# Edits to an antibody Fv against a Sporomusa CAP domain-containing protein

The target is a CAP domain-containing protein from Sporomusa.

Target sequence: MNKDRADNGLTALKSNVQLTKLAEDYAQDMIKRGYFSHYNPEGLSPFQRMNNAGITYKTAGENLAINTSVAAAEKAFMNSSGHRANILNSTYTDVGVGVVRSPGGSVYVVQEFISK

Starting Fv, with heavy (H:) and light (L:) chains each numbered sequentially: VH: DVQLQESGPSLVKPSQTLSLTCSVTGDSVSRYLRSWIRKFPGNRLEYMGYVNSRGGTGYNPSLKSRISITRDTSKNQYYLDLNSVTTEDTATYYCANSFLDYWGQGTLVTVSA VL: DIVLTQSPATLSVTPGNSVSLSCRASQSVDYNLHWYQQKSHESPRLLIKYVSDRVSGIPSRFRGRGRGTRFRLSINSVETEDFGMYFCQQSEERLFTFGGGTKLEIK

Computed backbone of the complex, before any changes:
Amino acid sequence: MNKDRADNGLTALKSNVQLTKLAEDYAQDMIKRGYFSHYNPEGLSPFQRMNNAGITYKTAGENLAINTSVAAAEKAFMNSSGHRANILNSTYTDVGVGVVRSPGGSVYVVQEFISK
Amino acid sequence: DVQLQESGPSLVKPSQTLSLTCSVTGDSVSRYLRSWIRKFPGNRLEYMGYVNSRGGTGYNPSLKSRISITRDTSKNQYYLDLNSVTTEDTATYYCANSFLDYWGQGTLVTVSA
Amino acid sequence: DIVLTQSPATLSVTPGNSVSLSCRASQSVDYNLHWYQQKSHESPRLLIKYVSDRVSGIPSRFRGRGRGTRFRLSINSVETEDFGMYFCQQSEERLFTFGGGTKLEIK
């Protein structure tokens, strides 16, 4: 992630503990309740989930992937225009990354981005 | 387990408001996002909109000026109101959960003069 | 809107034979593609979520594959209970859309 930002002339994102926990919890919930979406079964968006967790921000974004490995997920993110736009968004300052392996062997990757 | 059941009139006249109720049993109506879907004659399915656990709504743009989805947590129900109906609104109406994994039985509503 | 185009519109098959139903999306839905069965006088029933994940209780003769814009539902050795309508649905965007359906009928 930060290598890709450096390659594009952008400052590195700071690892954020609150965003990492949010990302890990969301990856676990998607596995537990059997869904894959920016909206949980309650219908709450990433913004609403961040607000519920007490995270403050000016702007925010989220990337989601299921893949065979973290490396494959990161490659897929950079090959998708929408996901790549979040990774390369110059206004974001902080990121949290959740990586959870499902019982079936797939890796769920969640990236939470904010600007402060 | 969870059960969704539609109720309301089977016949509505053009220009009137179509009002349907979805009764939820085995779960709180506010626990999950709740949806309305309709199936036209000829088997075309259309997602109409939703109300989420916080009371927020989202509507199909083709229906935006005519549709309202609301809920009553004390009755454990949510509702569809579709204003200014025409014969093109004749369809079977379904309530469903957030990922459309559970559907009600459906109710046929005919719009006819 | 993401348009889903299903083909064929009608598929006639003798029980015991295998079939494949197609669903094409107007733009990538990644693997956010789901399959439903609807028999006469019944509500739609979710068969397969996220391209290939059979819902509990769905027979293994139902298999899904694809990613992006092209998807298929295969039914190996069709049984008499399998006749009815089949729909694909995308969840890539919150405004869910459905394919026009494929009718599976006895030959």

All structures and outcomes here are computational predictions, and none has been confirmed by experiment.

## H:Tyr32His

H:Tyr32His scores far below the starting design. In CDR-H1, the tyrosine rests against target Pro41 and Glu42. The smaller, more polar histidine may suit that surface poorly, but the mutant has no reliable docking geometry to inspect.

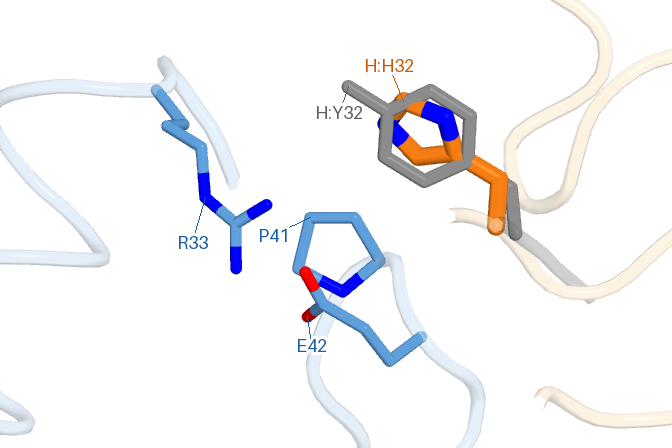
H:Tyr32His near target Arg33, Pro41 and Glu42, with the old side chain gray, the new one orange and target residues blue. These views use one predicted model apiece and draw its polar contacts as dashes; the discussion ignores those that don't recur across predictions.

## L:Lys49Ser

L:Lys49Ser is predicted to be severely damaging. This framework lysine hydrogen-bonds to the backbone of target Gly34. Serine is probably too short to reach it, although the mutant cannot be placed with confidence.

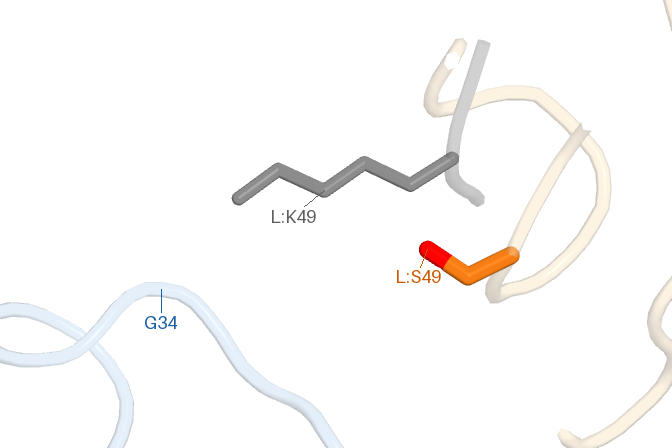
L:Lys49Ser beside target Gly34.

## H:Ser53Arg

With H:Ser53Arg, binding is much less likely, by the model. The CDR-H2 serine lies against target Glu42 and hydrogen-bonds to its backbone, partly through its own main chain. Arginine might seem a natural partner for glutamate, yet no dependable complex emerges, perhaps because so close an approach needs a small residue.

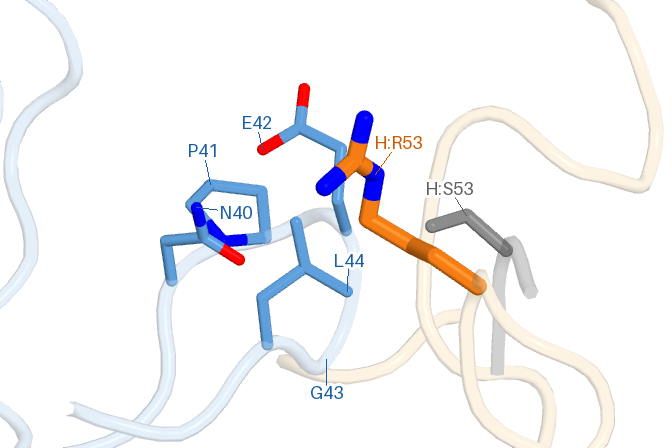
H:Ser53Arg overlaid on the earlier design's pose, with target Asn40 to Leu44.

## H:Asn52Phe and L:Tyr31Asn

Together, H:Asn52Phe and L:Tyr31Asn sharply lower predicted affinity. H:Asn52 in CDR-H2 touches target Gly43 and hydrogen-bonds to its backbone, which a phenylalanine side chain cannot do. L:Tyr31 in CDR-L1 meets target Phe36 and bonds to the backbone of target Ile66. The mutant's placement is uncertain, and either edit could be responsible.

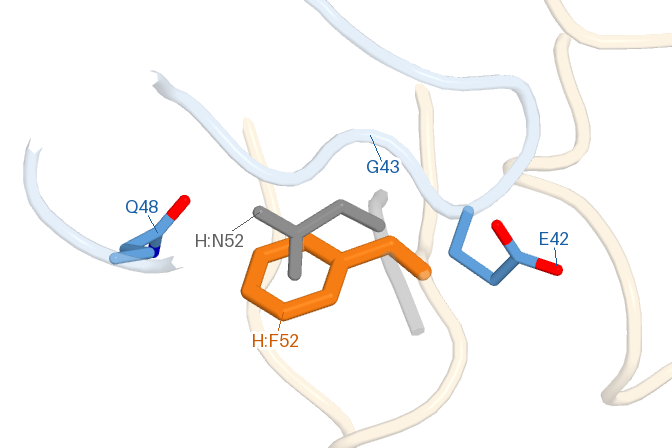
H:Asn52Phe near target Glu42, Gly43 and Gln48.

## H:Tyr32Leu

H:Tyr32Leu scores above the starting design and becomes the current lead. Leucine keeps the contact with target Pro41 while losing that with Glu42. No new contact explains the gain, but an aliphatic side chain may fit the nonpolar proline ring better than tyrosine or histidine does.

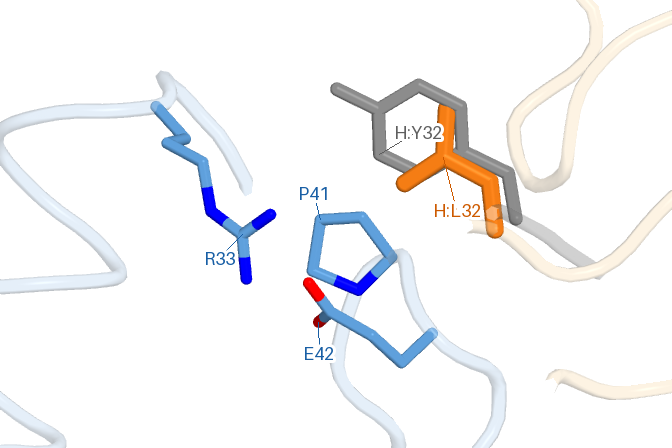
H:Tyr32Leu near target Arg33, Pro41 and Glu42.

## H:Phe99Leu and L:Asn32Ser

The mutant carrying H:Phe99Leu and L:Asn32Ser is less likely to bind than the current lead, by the model. H:Phe99 in CDR-H3 spans target Tyr35, Ser37, Asn40 and Pro41, whereas leucine retains only Tyr35. In CDR-L1, serine loses the asparagine's faint contact with target Phe36. The missing ring is the likelier cause, though the edits are not separated.

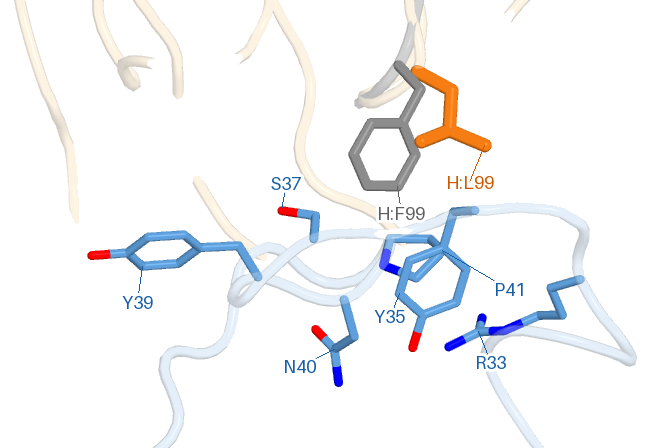
H:Phe99Leu among target Arg33, Tyr35, Ser37, Tyr39, Asn40 and Pro41.

## H:Leu32His and L:Tyr50Met

Combining H:Leu32His with L:Tyr50Met is predicted to be highly damaging and yields no trustworthy complex. Histidine, already unfavorable alone in the starting design, replaces the leucine on target Pro41. Methionine removes a CDR-L2 ring that lies against target Tyr35 and Phe36, along with a hydroxyl able to bond to the Phe36 backbone. Both edits may contribute.

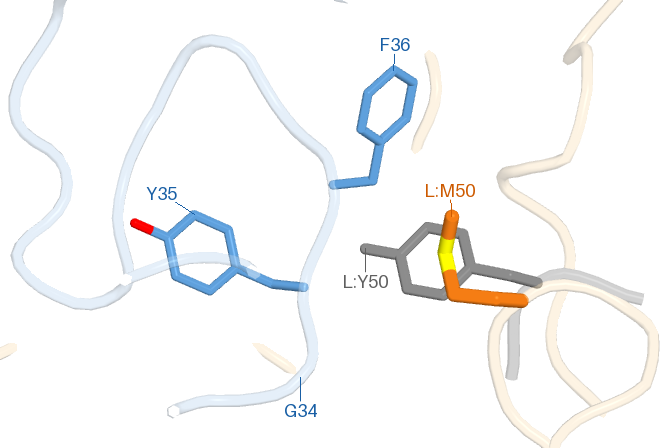
L:Tyr50Met overlaid on the earlier design's pose, with target Gly34, Tyr35 and Phe36.

## H:Arg54Gln and L:Asp53Gln

H:Arg54Gln with L:Asp53Gln is predicted to be advantageous, and both edits enter the current lead. Like the arginine, H:Gln54 in CDR-H2 touches target Leu44 and hydrogen-bonds to target Asn52. Neither residue at L:53, in CDR-L2, engages the target consistently. Each edit removes a charge, but the contacts do not explain the gain.

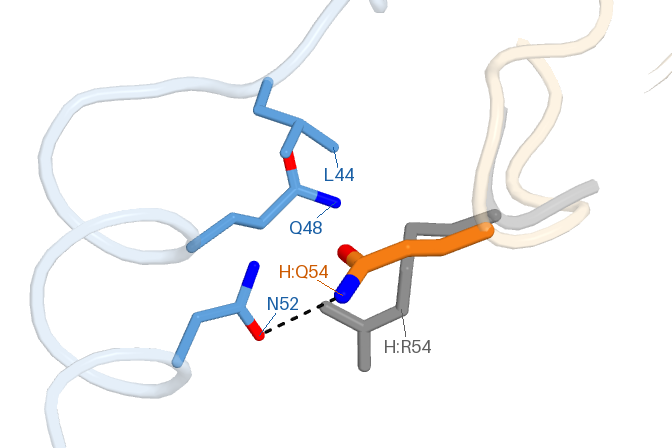
H:Arg54Gln near target Leu44, Gln48 and Asn52.

## L:Tyr50Phe

Under L:Tyr50Phe, predicted affinity is lower than for the current lead. The ring still rests on target Tyr35 and Phe36, but the hydrogen bond to the Phe36 backbone disappears. Since only the hydroxyl is removed, that bond probably contributes beyond the aromatic packing.

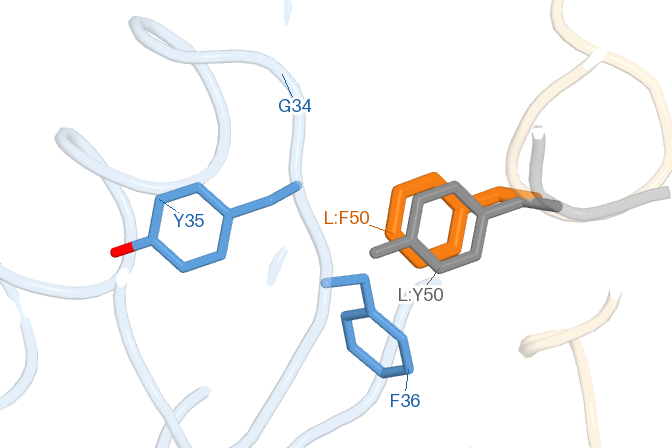
L:Tyr50Phe beside target Gly34, Tyr35 and Phe36.

## H:Leu32Lys and H:Ser98Phe

The pair H:Leu32Lys and H:Ser98Phe scores far below the current lead. Lysine still touches target Pro41 but brings a positive charge near target Arg33. In CDR-H3, H:Ser98 contacts Pro41 and hydrogen-bonds to its backbone, whereas phenylalanine meets target Tyr39 instead. Charge repulsion and the lost hold on Pro41 are both plausible causes.

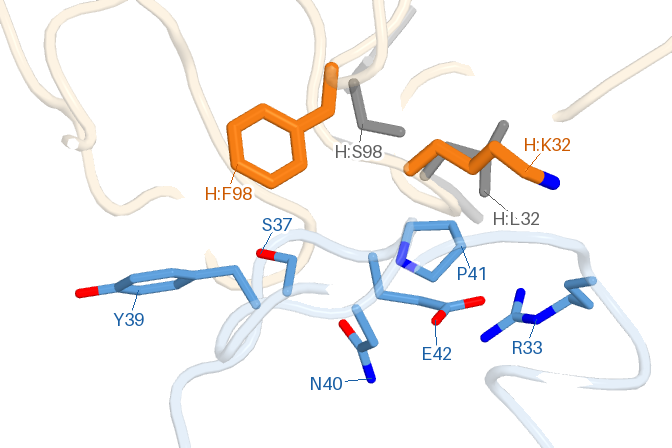
H:Leu32Lys and H:Ser98Phe with target Arg33, Ser37 and Tyr39 to Glu42.

## H:Ser98Gly

H:Ser98Gly is predicted to be damaging. Glycine keeps neither the serine's packing nor its hydrogen bond with target Pro41. It may also make CDR-H3 more flexible.

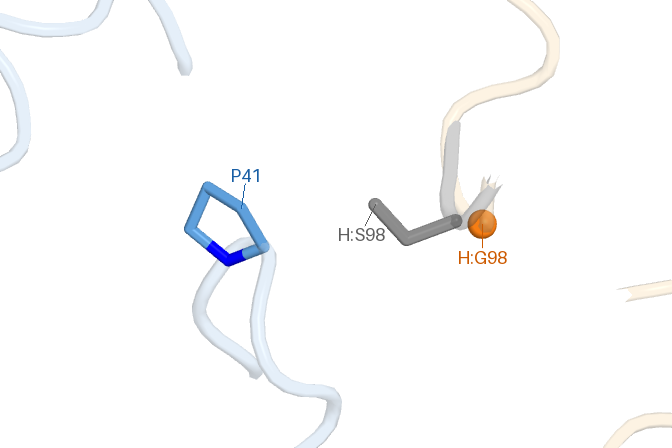
H:Ser98Gly beside target Pro41.

## H:Asn52Leu and L:Arg94Thr

H:Asn52Leu plus L:Arg94Thr makes binding far less likely, by the model. Leucine resembles asparagine in size but lacks the amide for bonding to the backbone of target Gly43. Threonine shortens a CDR-L3 side chain that lies against target Tyr39. The mutant docks without confidence, leaving each edit's share unknown.

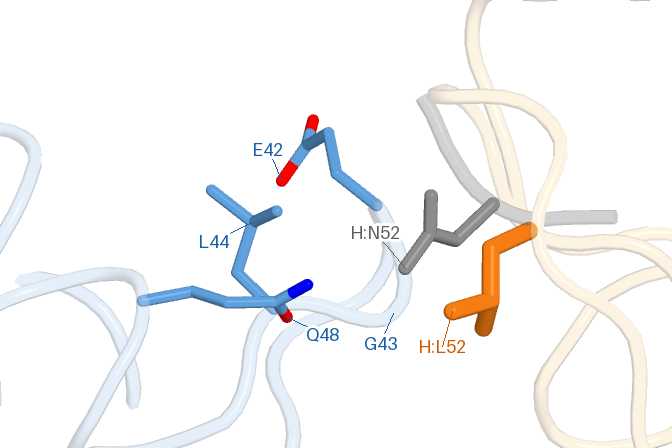
H:Asn52Leu near target Glu42, Gly43, Leu44 and Gln48.

## H:Ser98Pro and L:Phe96Tyr

With H:Ser98Pro and L:Phe96Tyr, predicted affinity is higher, and this mutant becomes the current lead. Proline gives up the hydrogen bond to target Pro41 but stays packed against it, and may stiffen CDR-H3. L:96, in CDR-L3, has no persistent target contact before or after. Elsewhere, H:Gln54 gains a hydrogen bond to target Gln48, suggesting a small shift in the fit that cannot be assigned to either edit.

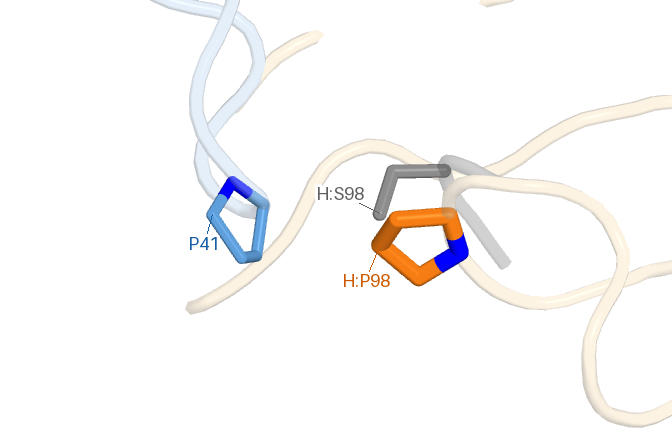
H:Ser98Pro beside target Pro41.

## H:Leu32Tyr and L:Val51Ile

H:Leu32Tyr with L:Val51Ile scores far below the current lead. Leucine by now touches both target Pro41 and Glu42, as does the restored tyrosine, while L:51 in CDR-L2 has no stable target contact either way. The contacts do not explain the drop. It agrees with the earlier preference for leucine, though the isoleucine may also matter.

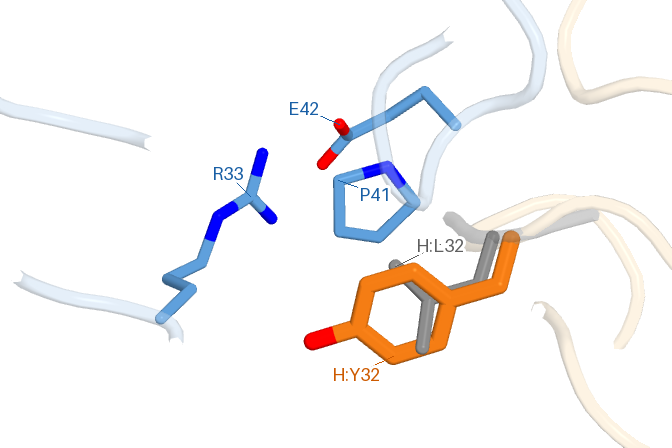
H:Leu32Tyr near target Arg33, Pro41 and Glu42.

## H:Arg31Tyr and H:Leu32Ala

For H:Arg31Tyr with H:Leu32Ala, predicted affinity is much lower. Tyrosine removes a CDR-H1 positive charge near target Arg33 but only grazes target Glu42. Alanine scarcely reaches target Pro41 and Glu42, so lost packing may outweigh any relief of repulsion.

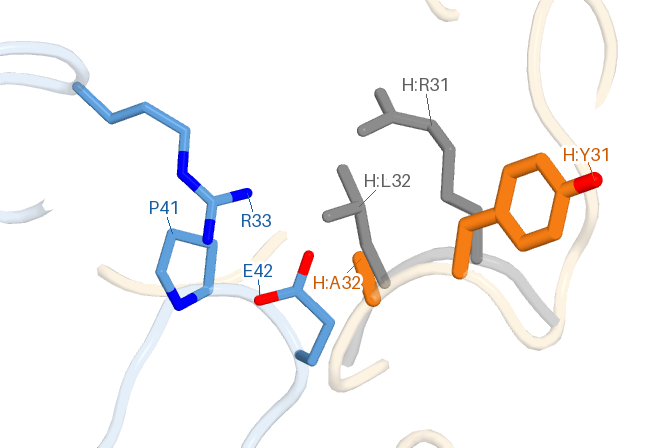
H:Arg31Tyr and H:Leu32Ala near target Arg33, Pro41 and Glu42.

## H:Phe99Met

H:Phe99Met is predicted to be strongly damaging. Like leucine earlier, methionine keeps target Tyr35 but loses Ser37, Asn40 and Pro41. This single edit suggests that hydrophobicity is not enough, and that a broad, flat ring is needed to span these residues.

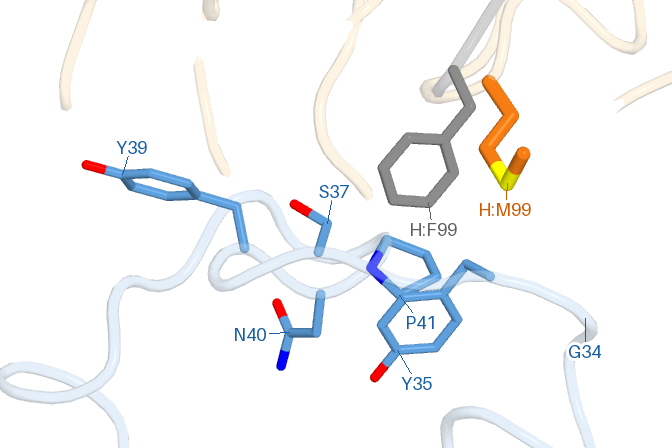
H:Phe99Met among target Gly34, Tyr35, Ser37, Tyr39, Asn40 and Pro41.

## H:Gln54Arg and H:Pro98Ser

The double reversion H:Gln54Arg and H:Pro98Ser scores below the current lead. Arginine keeps the contact with target Leu44 but lacks glutamine's hydrogen bonds to target Gln48 and Asn52. Serine regains its bond to the target Pro41 backbone, apparently without compensating. Because both light-chain edits remain, this supports the heavy-chain glutamine and proline as a pair.

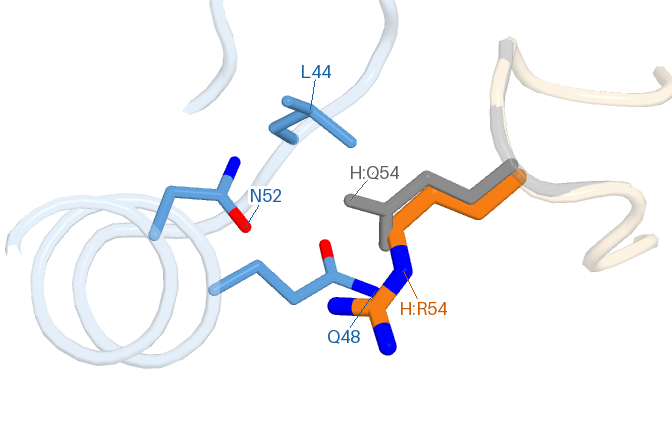
H:Gln54Arg near target Leu44, Gln48 and Asn52.

## H:Pro98Asn

The H:Pro98Asn mutant is less likely to bind than the current lead, by the model. Asparagine touches target Pro41 and adds a hydrogen bond to the target Asn40 backbone, but H:Gln54 loses its bond to target Gln48. Proline's value may therefore lie in loop shape and overall fit.

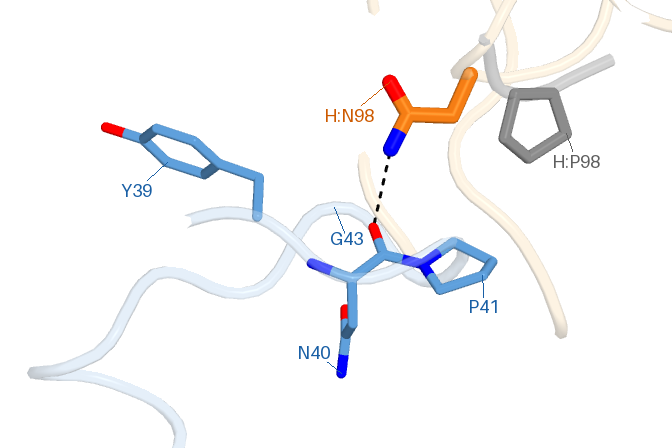
H:Pro98Asn near target Tyr39, Asn40, Pro41 and Gly43.

## Final design and target preferences

The best design carries H:Tyr32Leu, H:Arg54Gln, H:Ser98Pro, L:Asp53Gln and L:Phe96Tyr. It scores far above the starting design, and its interface is modelled with confidence.

Final sequence: VH: DVQLQESGPSLVKPSQTLSLTCSVTGDSVSRLLRSWIRKFPGNRLEYMGYVNSQGGTGYNPSLKSRISITRDTSKNQYYLDLNSVTTEDTATYYCANPFLDYWGQGTLVTVSA VL: DIVLTQSPATLSVTPGNSVSLSCRASQSVDYNLHWYQQKSHESPRLLIKYVSQRVSGIPSRFRGRGRGTRFRLSINSVETEDFGMYFCQQSEERLYTFGGGTKLEIK

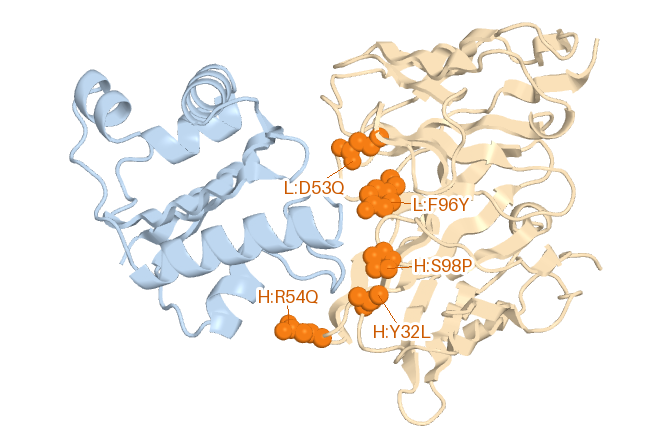
The whole final complex, with the target pale blue, the binder pale orange and side chains that differ from the start as orange spheres.

The predictions favor a binder that follows the target loop from Gly34 to Leu44 and encloses Pro41. Around that proline they prefer a medium-sized aliphatic leucine at H:32, a compact proline at H:98 and an aromatic phenylalanine at H:99, which also reaches target Tyr35, Ser37 and Asn40.

They also favor hydrogen bonds to the loop's backbone: long L:Lys49 to Gly34, the L:Tyr50 hydroxyl to Phe36, the H:Leu33 main chain to Pro41, small H:Ser53 to Glu42 and polar H:Asn52 to Gly43. At the edges, neutral H:Gln54 bonds to the target's helical Gln48 and Asn52, and L:Arg94 lies against target Tyr39. H:Asn52, H:Gln54 and L:Arg94 are varied only alongside other edits, so their individual importance is less certain.

The model argues against histidine or tyrosine at H:32, arginine at H:53, glycine or asparagine at H:98, non-aromatic residues at H:99, and removing the hydrogen-bond donors at L:49 or L:50. Paired edits also caution against lysine or alanine at H:32, bulk at H:98 and hydrophobic residues at H:52.